# Side-chain swaps in a nanobody against a bacterial epimerase

Target, a putative N-acetylmannosamine-6-phosphate 2-epimerase from Bacillota: MKIEELKKGLVVSCQATSEEPMRDSSIMGRFAYAAQMGGAVGVRVNGIADILACKQMVKIPVIGIVKHVYPGYWSYITPTLRDVENVYMTGAEIIAIDATKLPKPEGKTTEELLTAVRKEFPDVLLMGDVSTLEEGLAAVELGCDLVSTTLAGYTEYTKNHEDNRIIELQAPDIQLVRELVEQVKIPVVAEGRYWDDTLAAEAFKAGAHNVVIGAGITRPQIITKKIVDNIQAYL

Starting binder, a 117-residue nanobody (VHH): QLQLVESGGGLVQAGGSLRLSCTASGSTIQMGWFRQGPGKEREFVAVIMTSSGTTYYVDSVKGRFTISRDNAKNTLYLQMNSLKSEDTAVYYCAAQYEDEDDATEYWGKGTRVTVSS

In silico complex, binder last:
């Protein structure tokens, strides 16, 4: 079972935006291959071409998303039924969807979206990306198979307005992982700002099913910046 | 750091006009205006897509409000004409930025618009 394959393991997020030097589907496939060689139990991948490239390179589960920006909507992780269909057609083993309370395109609610997805794809494995406990509880009720803390700190109502660091370097919301594990009966994924083995260990102690790391593994420009910034303390 | 600073709110008589402005730093995917009237949820008003310049509006303001952006000044505008009492709200500038991992939303503190009958 694909969800069981992730248990107590590391999932590597293999993504690059249009402005990043690693923006290329073949490079994403190589990141996924390297992650598998290193012992990752799965990969998280954005976009049809990248998902297909990664699936050709690995045997571990692929969690697919499509980041699709719709005018006037701040929800962008697989936010429509059509986006889910497009990811589904790639053969991604798990599909992640924004399951926050944020409005979905065409004026849909999260309930309307998730209900439609489950009706159209009764057997799909769904990961609900959330930012709050209440969103996670709702995602379970609406038929998600996993709940992930992906958007904690990224929504306006969860953002730490006092922290001036770039968001990738801010602390993950481990308390949300703990609260979800205590209250939901499905696997809880720790994702969002998990940087290294120390933070991953804290997430596992909080009861995470698996941990997702992105920037700390697959974003060399951010890894370099962190090292450069930290070197200053020794000079 | 990303900061959104609104200005231009005030008291205006019905049928009047106001122009809101919002300064922003950094590169955005989209910028827009939202509003929250007394006892209401925050609602979408208008948005402009940064790269294409395409604009979108809620039906209730079409033909009366115009969103625009001055790229040289990194300033977003909302021209509000033919104002009605139901346009009374706190107006928030908001922007969506593409970060290294995910998009991040930022909101201004809001500027109050009061339309008197």
């Amino acid at each position: 079972m694909k969800i069981e394959e992730l248990k107590k393991g590391l999932v590597v997020s293999c993504q690059a935006t249009s402005e990043e030097p690693m923006r290329d589907s073949s490079i994403m496939g190589r990141f996924a291959y390297a992650a598998q060689m290193g012992g990752a139990v799965g990969v998280r991948v954005n976009g049809i071409a990248d998902i297909l490239a990664c699936k050709q390179m690995v045997k571990i589960p692929v969690i697919g998303i499509v980041k699709h920006v719709y005018p006037g909507y701040w929800s962008y992780i697989t936010p429509t039924l059509r986006d889910v269909e497009n990811v589904y057609m790639t053969g991604a083993e798990i599909i992640a969807i924004d399951a926050t309370k944020l409005p979905k395109p065409e004026g849909k609610t999260t309930e309307e979206l998730l209900t439609a997805v489950r009706k159209e794809f009764p057997d799909v494995l769904l990961m609900g990306d959330v930012s709050t406990l209440e969103e996670g509880l709702a995602a379970v009720e609406l038929g998600c198979d996993l709940v992930s803390t992906t958007l904690a700190g990224y929504t306006e109502y969860t953002k730490n307005h006092e922290d001036n660091r770039i968001i990738e370097l801010q602390a993950p919301d481990i308390q949300l992982v703990r609260e979800l594990v205590e209250q939901v009966k499905i696997p809880v994924v720790a994702e969002g700002r998990y940087w290294d083995d120390t933070l991953a260990a804290e997430a596992f102690k909080a009861g995470a099913h698996n941990v997702v790391i992105g920037a700390g593994i697959t974003r060399p420009q951010i890894i370099t910046k962190k090292i450069v910034d930290n070197i200053q303390a020794y000079l | 750091q990303l900061q959104l600073v609104e200005s231009g709110g005030g008291l205006v008589q019905a049928g009047g006009s106001l122009r809101l402005s919002c300064t922003a730093s950094g590169s955005t995917i989209q910028m827009g205006w939202f509003r929250q009237g007394p006892g209401k949820e925050r609602e979408f008003v208008a948005v402009i897509m940064t790269s294409s310049g395409t604009t979108y509006y809620v039906d209730s303001v079409k033909g009366r409000f115009t969103i625009s952006r001055d790229n040289a000044k990194n300033t977003l505008y909302l021209q509000m004409n033919s104002l009605k009492s139901e346009d009374t709200a706190v107006y928030y500038c908001a922007a969506q930025y593409e970060d290294e991992d995910d998009a991040t939303e930022y909101w201004g503190k809001g500027t109050r618009v009061t339309v008197s009958s």

All structures and binding outcomes here were computed, and none was measured. Residues are numbered sequentially along each chain, not by an antibody scheme.

The site lay mostly in target loops. The stretch from V69 to Y76 presented W74 to binder residues Q30, F34, A94, Q96 and E105. Nearby, the binder's acidic run from E98 to D102 faced a patch of mixed charge that included target K67, E168 and R219. Target Y154, T155, E156 and K159 formed another part of the surface.

## 1. E100G

Evaluated E100G. This binder was predicted to bind more strongly than the starting design. Binder E100 had rested against target I222 and made a backbone hydrogen bond to R219, whereas glycine only grazed target T17, E168 and R219. Elsewhere, binder W107 gained packing against target W74, and binder D101 lost its packing against target E168.

Glycine may have let the loop settle more comfortably, while also removing a negative charge near target E168. This design became the incumbent.

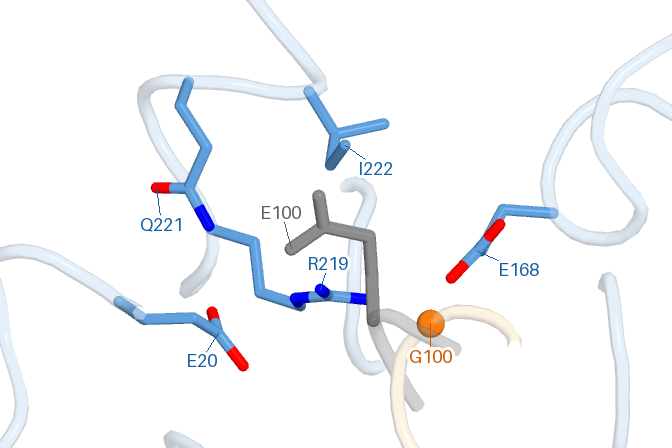
E100G, with the old side chain in gray, the new residue in orange, and target E20, E168, R219, Q221 and I222 in blue. The close-ups each come from a single predicted structure, whose polar contacts are dashed; some don't hold up in repeat predictions, and the text doesn't count them.

## 2. A94F

Taken on its own, A94F appeared to disfavor predicted binding heavily relative to the incumbent. The methyl group of binder A94 had sat against target W74. The variant could not be placed reliably on the target, so its contacts were unknown. A phenyl ring probably needed space that the tryptophan occupied. The swap was dropped.

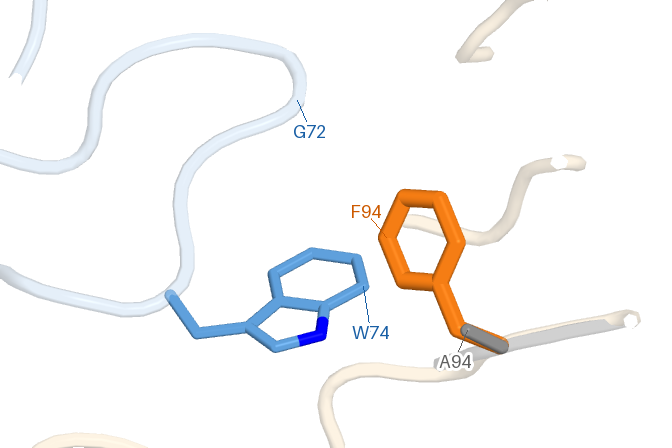
A94F laid onto the earlier design's pose, with target G72 and W74.

## 3. E105L

The binder was altered by E105L, and its modelled grip became far looser than the incumbent's. Binder E105 had hydrogen-bonded to target W74, packed against W74 and E156, and reached target K159 through its backbone. No dependable binding geometry emerged with leucine. Its side chain can pack but cannot accept a hydrogen bond, which may explain the loss. E105 stayed.

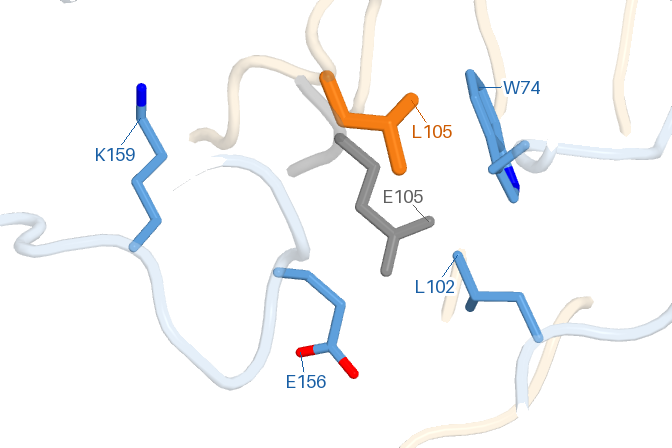
E105L, with target W74, L102, E156 and K159.

## 4. A94I

By the model's reckoning, the A94I variant was a far weaker binder than the incumbent. Where alanine had fitted against target W74, isoleucine left the whole complex uncertain. Together with A94F, this suggested a size limit at binder position 94, since added hydrophobic bulk fared badly whether aromatic or branched. Alanine was retained.

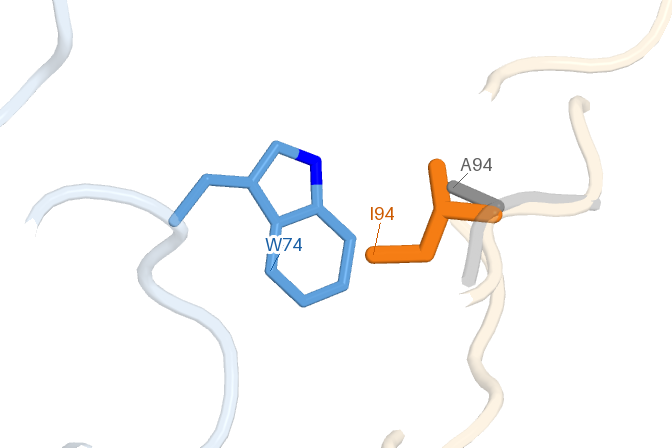
A94I laid onto the earlier design's pose, with target W74.

## 5. Q96F

Under Q96F, predicted binding was far worse than the incumbent's. Binder Q96 had both lain against target W74 and hydrogen-bonded to its backbone. The variant gave no trustworthy arrangement to inspect. An aromatic ring can pair well with tryptophan, but here it removed the bonding amide and may also have crowded the loop. The swap was set aside.

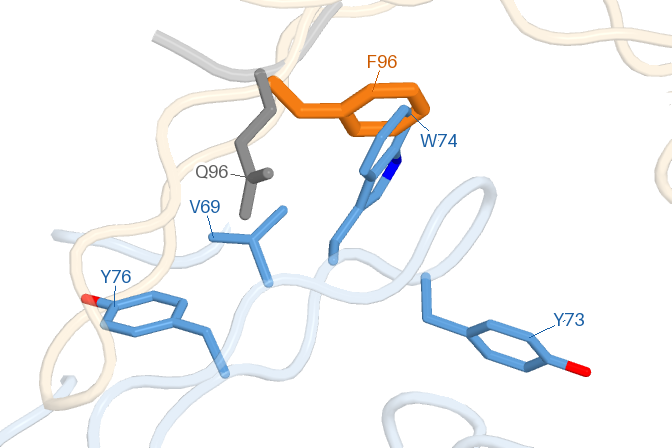
Q96F laid onto the earlier design's pose, with target V69, Y73, W74 and Y76.

## 6. Q30F

Evaluated Q30F. This binder was expected to bind much more weakly than the incumbent. Binder Q30 had hydrogen-bonded to the backbone of target Y70, G72 and Y73 while touching W74. With phenylalanine, the binder's placement was unresolved. The glutamine probably anchored this target loop through polar contacts that a phenyl ring could not supply, and it was kept.

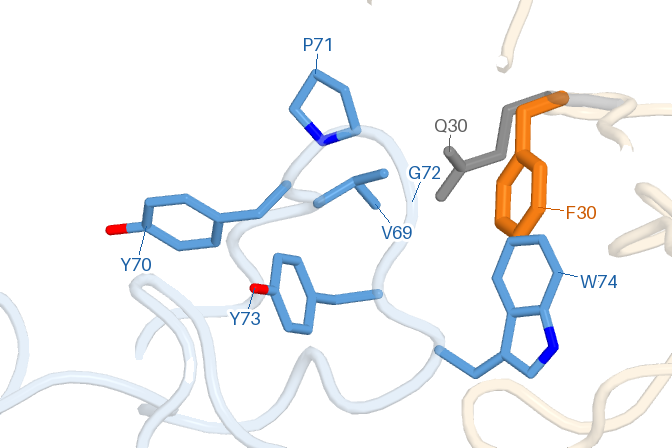
Q30F laid onto the earlier design's pose, with target V69, Y70, P71, G72, Y73 and W74.

## 7. E105T

Taken on its own, E105T appeared to weaken computed binding sharply, and the incumbent stood. Glutamate had contacted target W74, E156 and K159, but the threonine variant had no reliable fit to compare. Threonine is polar, though short and uncharged. Since leucine had also fared badly, binder position 105 seemed to need glutamate's reach together with its carboxylate.

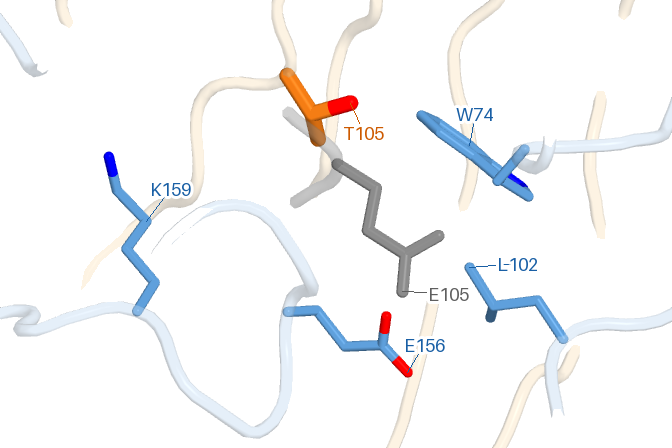
E105T, with target W74, L102, E156 and K159.

## 8. T104Y

The binder was altered by T104Y, which left its predicted grip about the same as the incumbent's. Binder T104 had leaned on target Y154, and tyrosine leaned on target I167 instead. The position seemed to have room for a ring, but trading one packing partner for another brought no clear gain. T104 was retained.

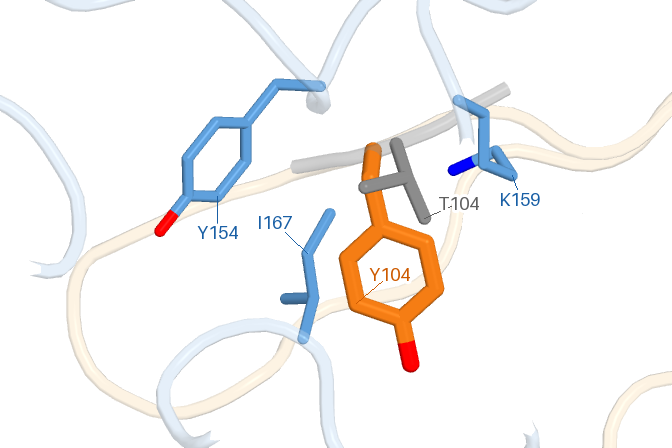
T104Y, with target Y154, K159 and I167.

## 9. Q96D

By the model's reckoning, the Q96D variant bound far more weakly than the incumbent. Its position on the target was too uncertain to assign contacts. Aspartate is shorter than glutamine and normally cannot donate a hydrogen bond, so it probably could not reproduce the link to the backbone of target W74. Phenylalanine had also lacked a donor, making the lost amide a plausible common cause. Binder Q96 stayed.

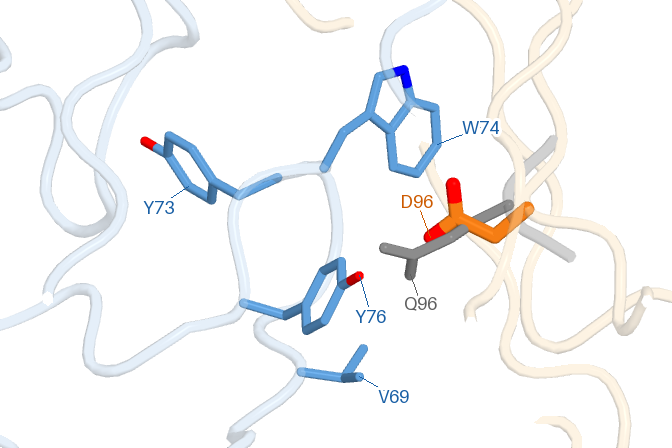
Q96D laid onto the earlier design's pose, with target V69, Y73, W74 and Y76.

## 10. G100N

Under G100N, modelled binding was worse than the incumbent's. Glycine had only brushed target T17, E168 and R219. Asparagine hydrogen-bonded to target E168, packed against E168 and I222, and made a backbone hydrogen bond to R219.

These added contacts did not explain the result. Glycine had now outranked both a charged and a neutral side chain, which pointed to backbone freedom or small size rather than charge alone. Binder G100 was kept.

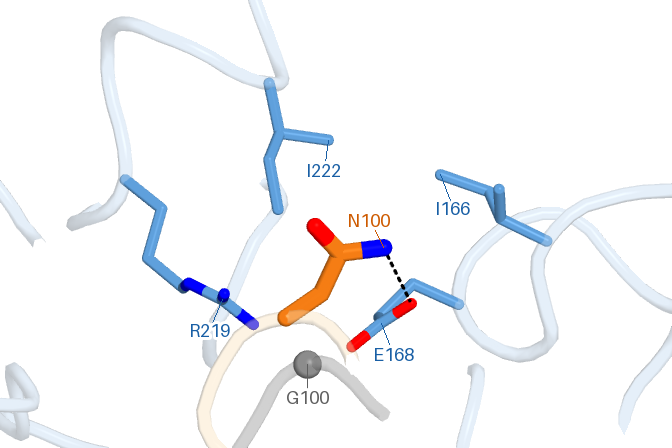
G100N, with target I166, E168, R219 and I222.

## 11. D102A

Evaluated D102A. This binder was predicted to bind more strongly than the incumbent. Binder D102 had formed a salt bridge with target K67, hydrogen-bonded to Y76, and packed against Y76 and Y154. Alanine kept only the Y154 packing.

The lost contacts alone would have suggested the opposite outcome. A carboxylate beside two tyrosines must shed some water, and its polar bonds may not have repaid that cost. D102A joined E100G in the incumbent.

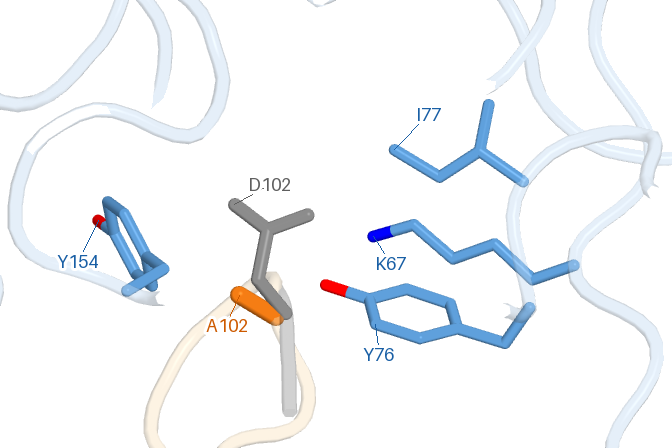
D102A, with target K67, Y76, I77 and Y154.

## 12. D101G

Taken on its own, D101G appeared to improve predicted binding over the incumbent. The backbone of binder D101 had hydrogen-bonded to target K67 and E168, but its carboxylate sat near the negative charge of E168. Glycine kept the K67 bond and gave up the one to E168, while binder G100 gained a backbone hydrogen bond to target R219. Relief of repulsion and a more pliable loop could both have contributed. The swap was carried forward.

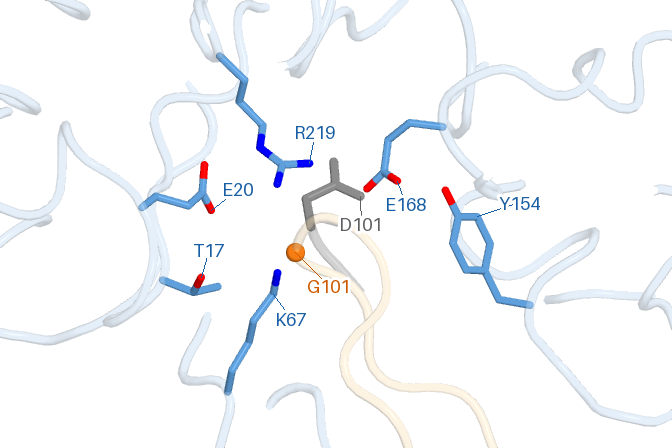
D101G, with target T17, E20, K67, Y154, E168 and R219.

## 13. D99V

The binder was altered by D99V, and its computed grip tightened relative to the incumbent. Binder D99 had rested on target I167 with its charge close to E168. Valine made only glancing contact with either, and binder T104 gained packing against target K159. With so little contact from valine itself, removal of the like charge seemed the likelier benefit. This design became the incumbent.

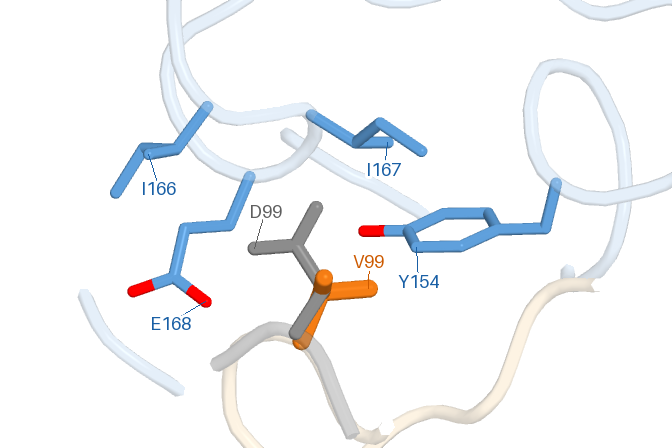
D99V, with target Y154, I166, I167 and E168.

## 14. I29L

By the model's reckoning, the I29L variant was about as good a binder as the incumbent. Binder I29 had packed against target V69, whereas leucine only skimmed it. The exact shape of this hydrophobic contact seemed to matter little, at least between these isomers. I29 stayed.

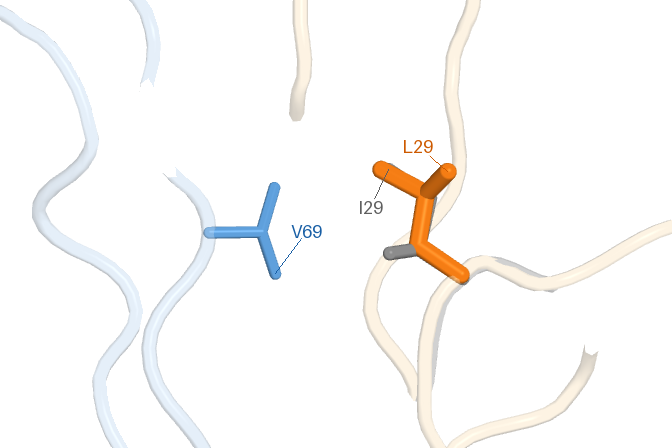
I29L, with target V69.

## The final design

The best design overall: QLQLVESGGGLVQAGGSLRLSCTASGSTIQMGWFRQGPGKEREFVAVIMTSSGTTYYVDSVKGRFTISRDNAKNTLYLQMNSLKSEDTAVYYCAAQYEVGGAATEYWGKGTRVTVSS

It carried D99V, E100G, D101G and D102A. It was predicted to bind far better than the start, and its interface was modelled with confidence.

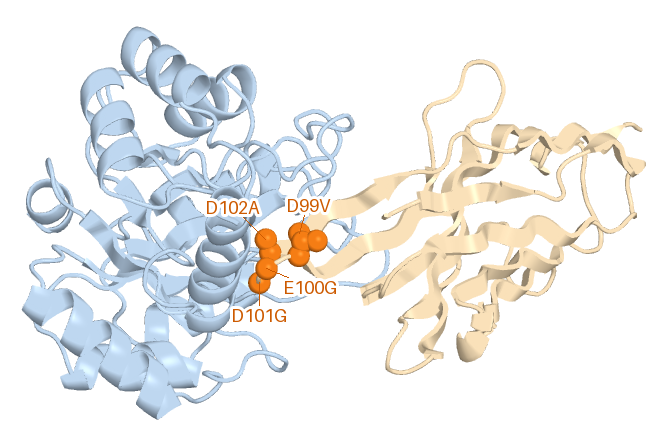
The whole final complex, with the target in pale blue, the binder in pale orange, and the side chains that differ from the start as orange spheres.

## What this target wants from a binder

The predictions favored a close fit around target W74 and its loop. On the binder, that meant glutamines at 30 and 96 to bond with the target backbone, a small alanine at 94, and glutamate at 105. Every replacement tried at these positions was heavily disfavored. Binder F34 and W107 also packed against the tryptophan, and binder F44, V47 and M49 covered target P71 and G72, though none of these was varied.

Facing target K67, E168 and R219, the predictions favored small, uncharged binder residues: valine at 99, glycines at 100 and 101 that bonded through their backbones, and alanine at 102 against target Y154. Binder positions 29 and 104 each tolerated the one alternative tried.

By these predictions, the things to avoid in a binder were bulk at 94, loss of the long polar side chains at 30, 96 and 105, acidic residues from 99 to 102, and even a neutral asparagine at 100.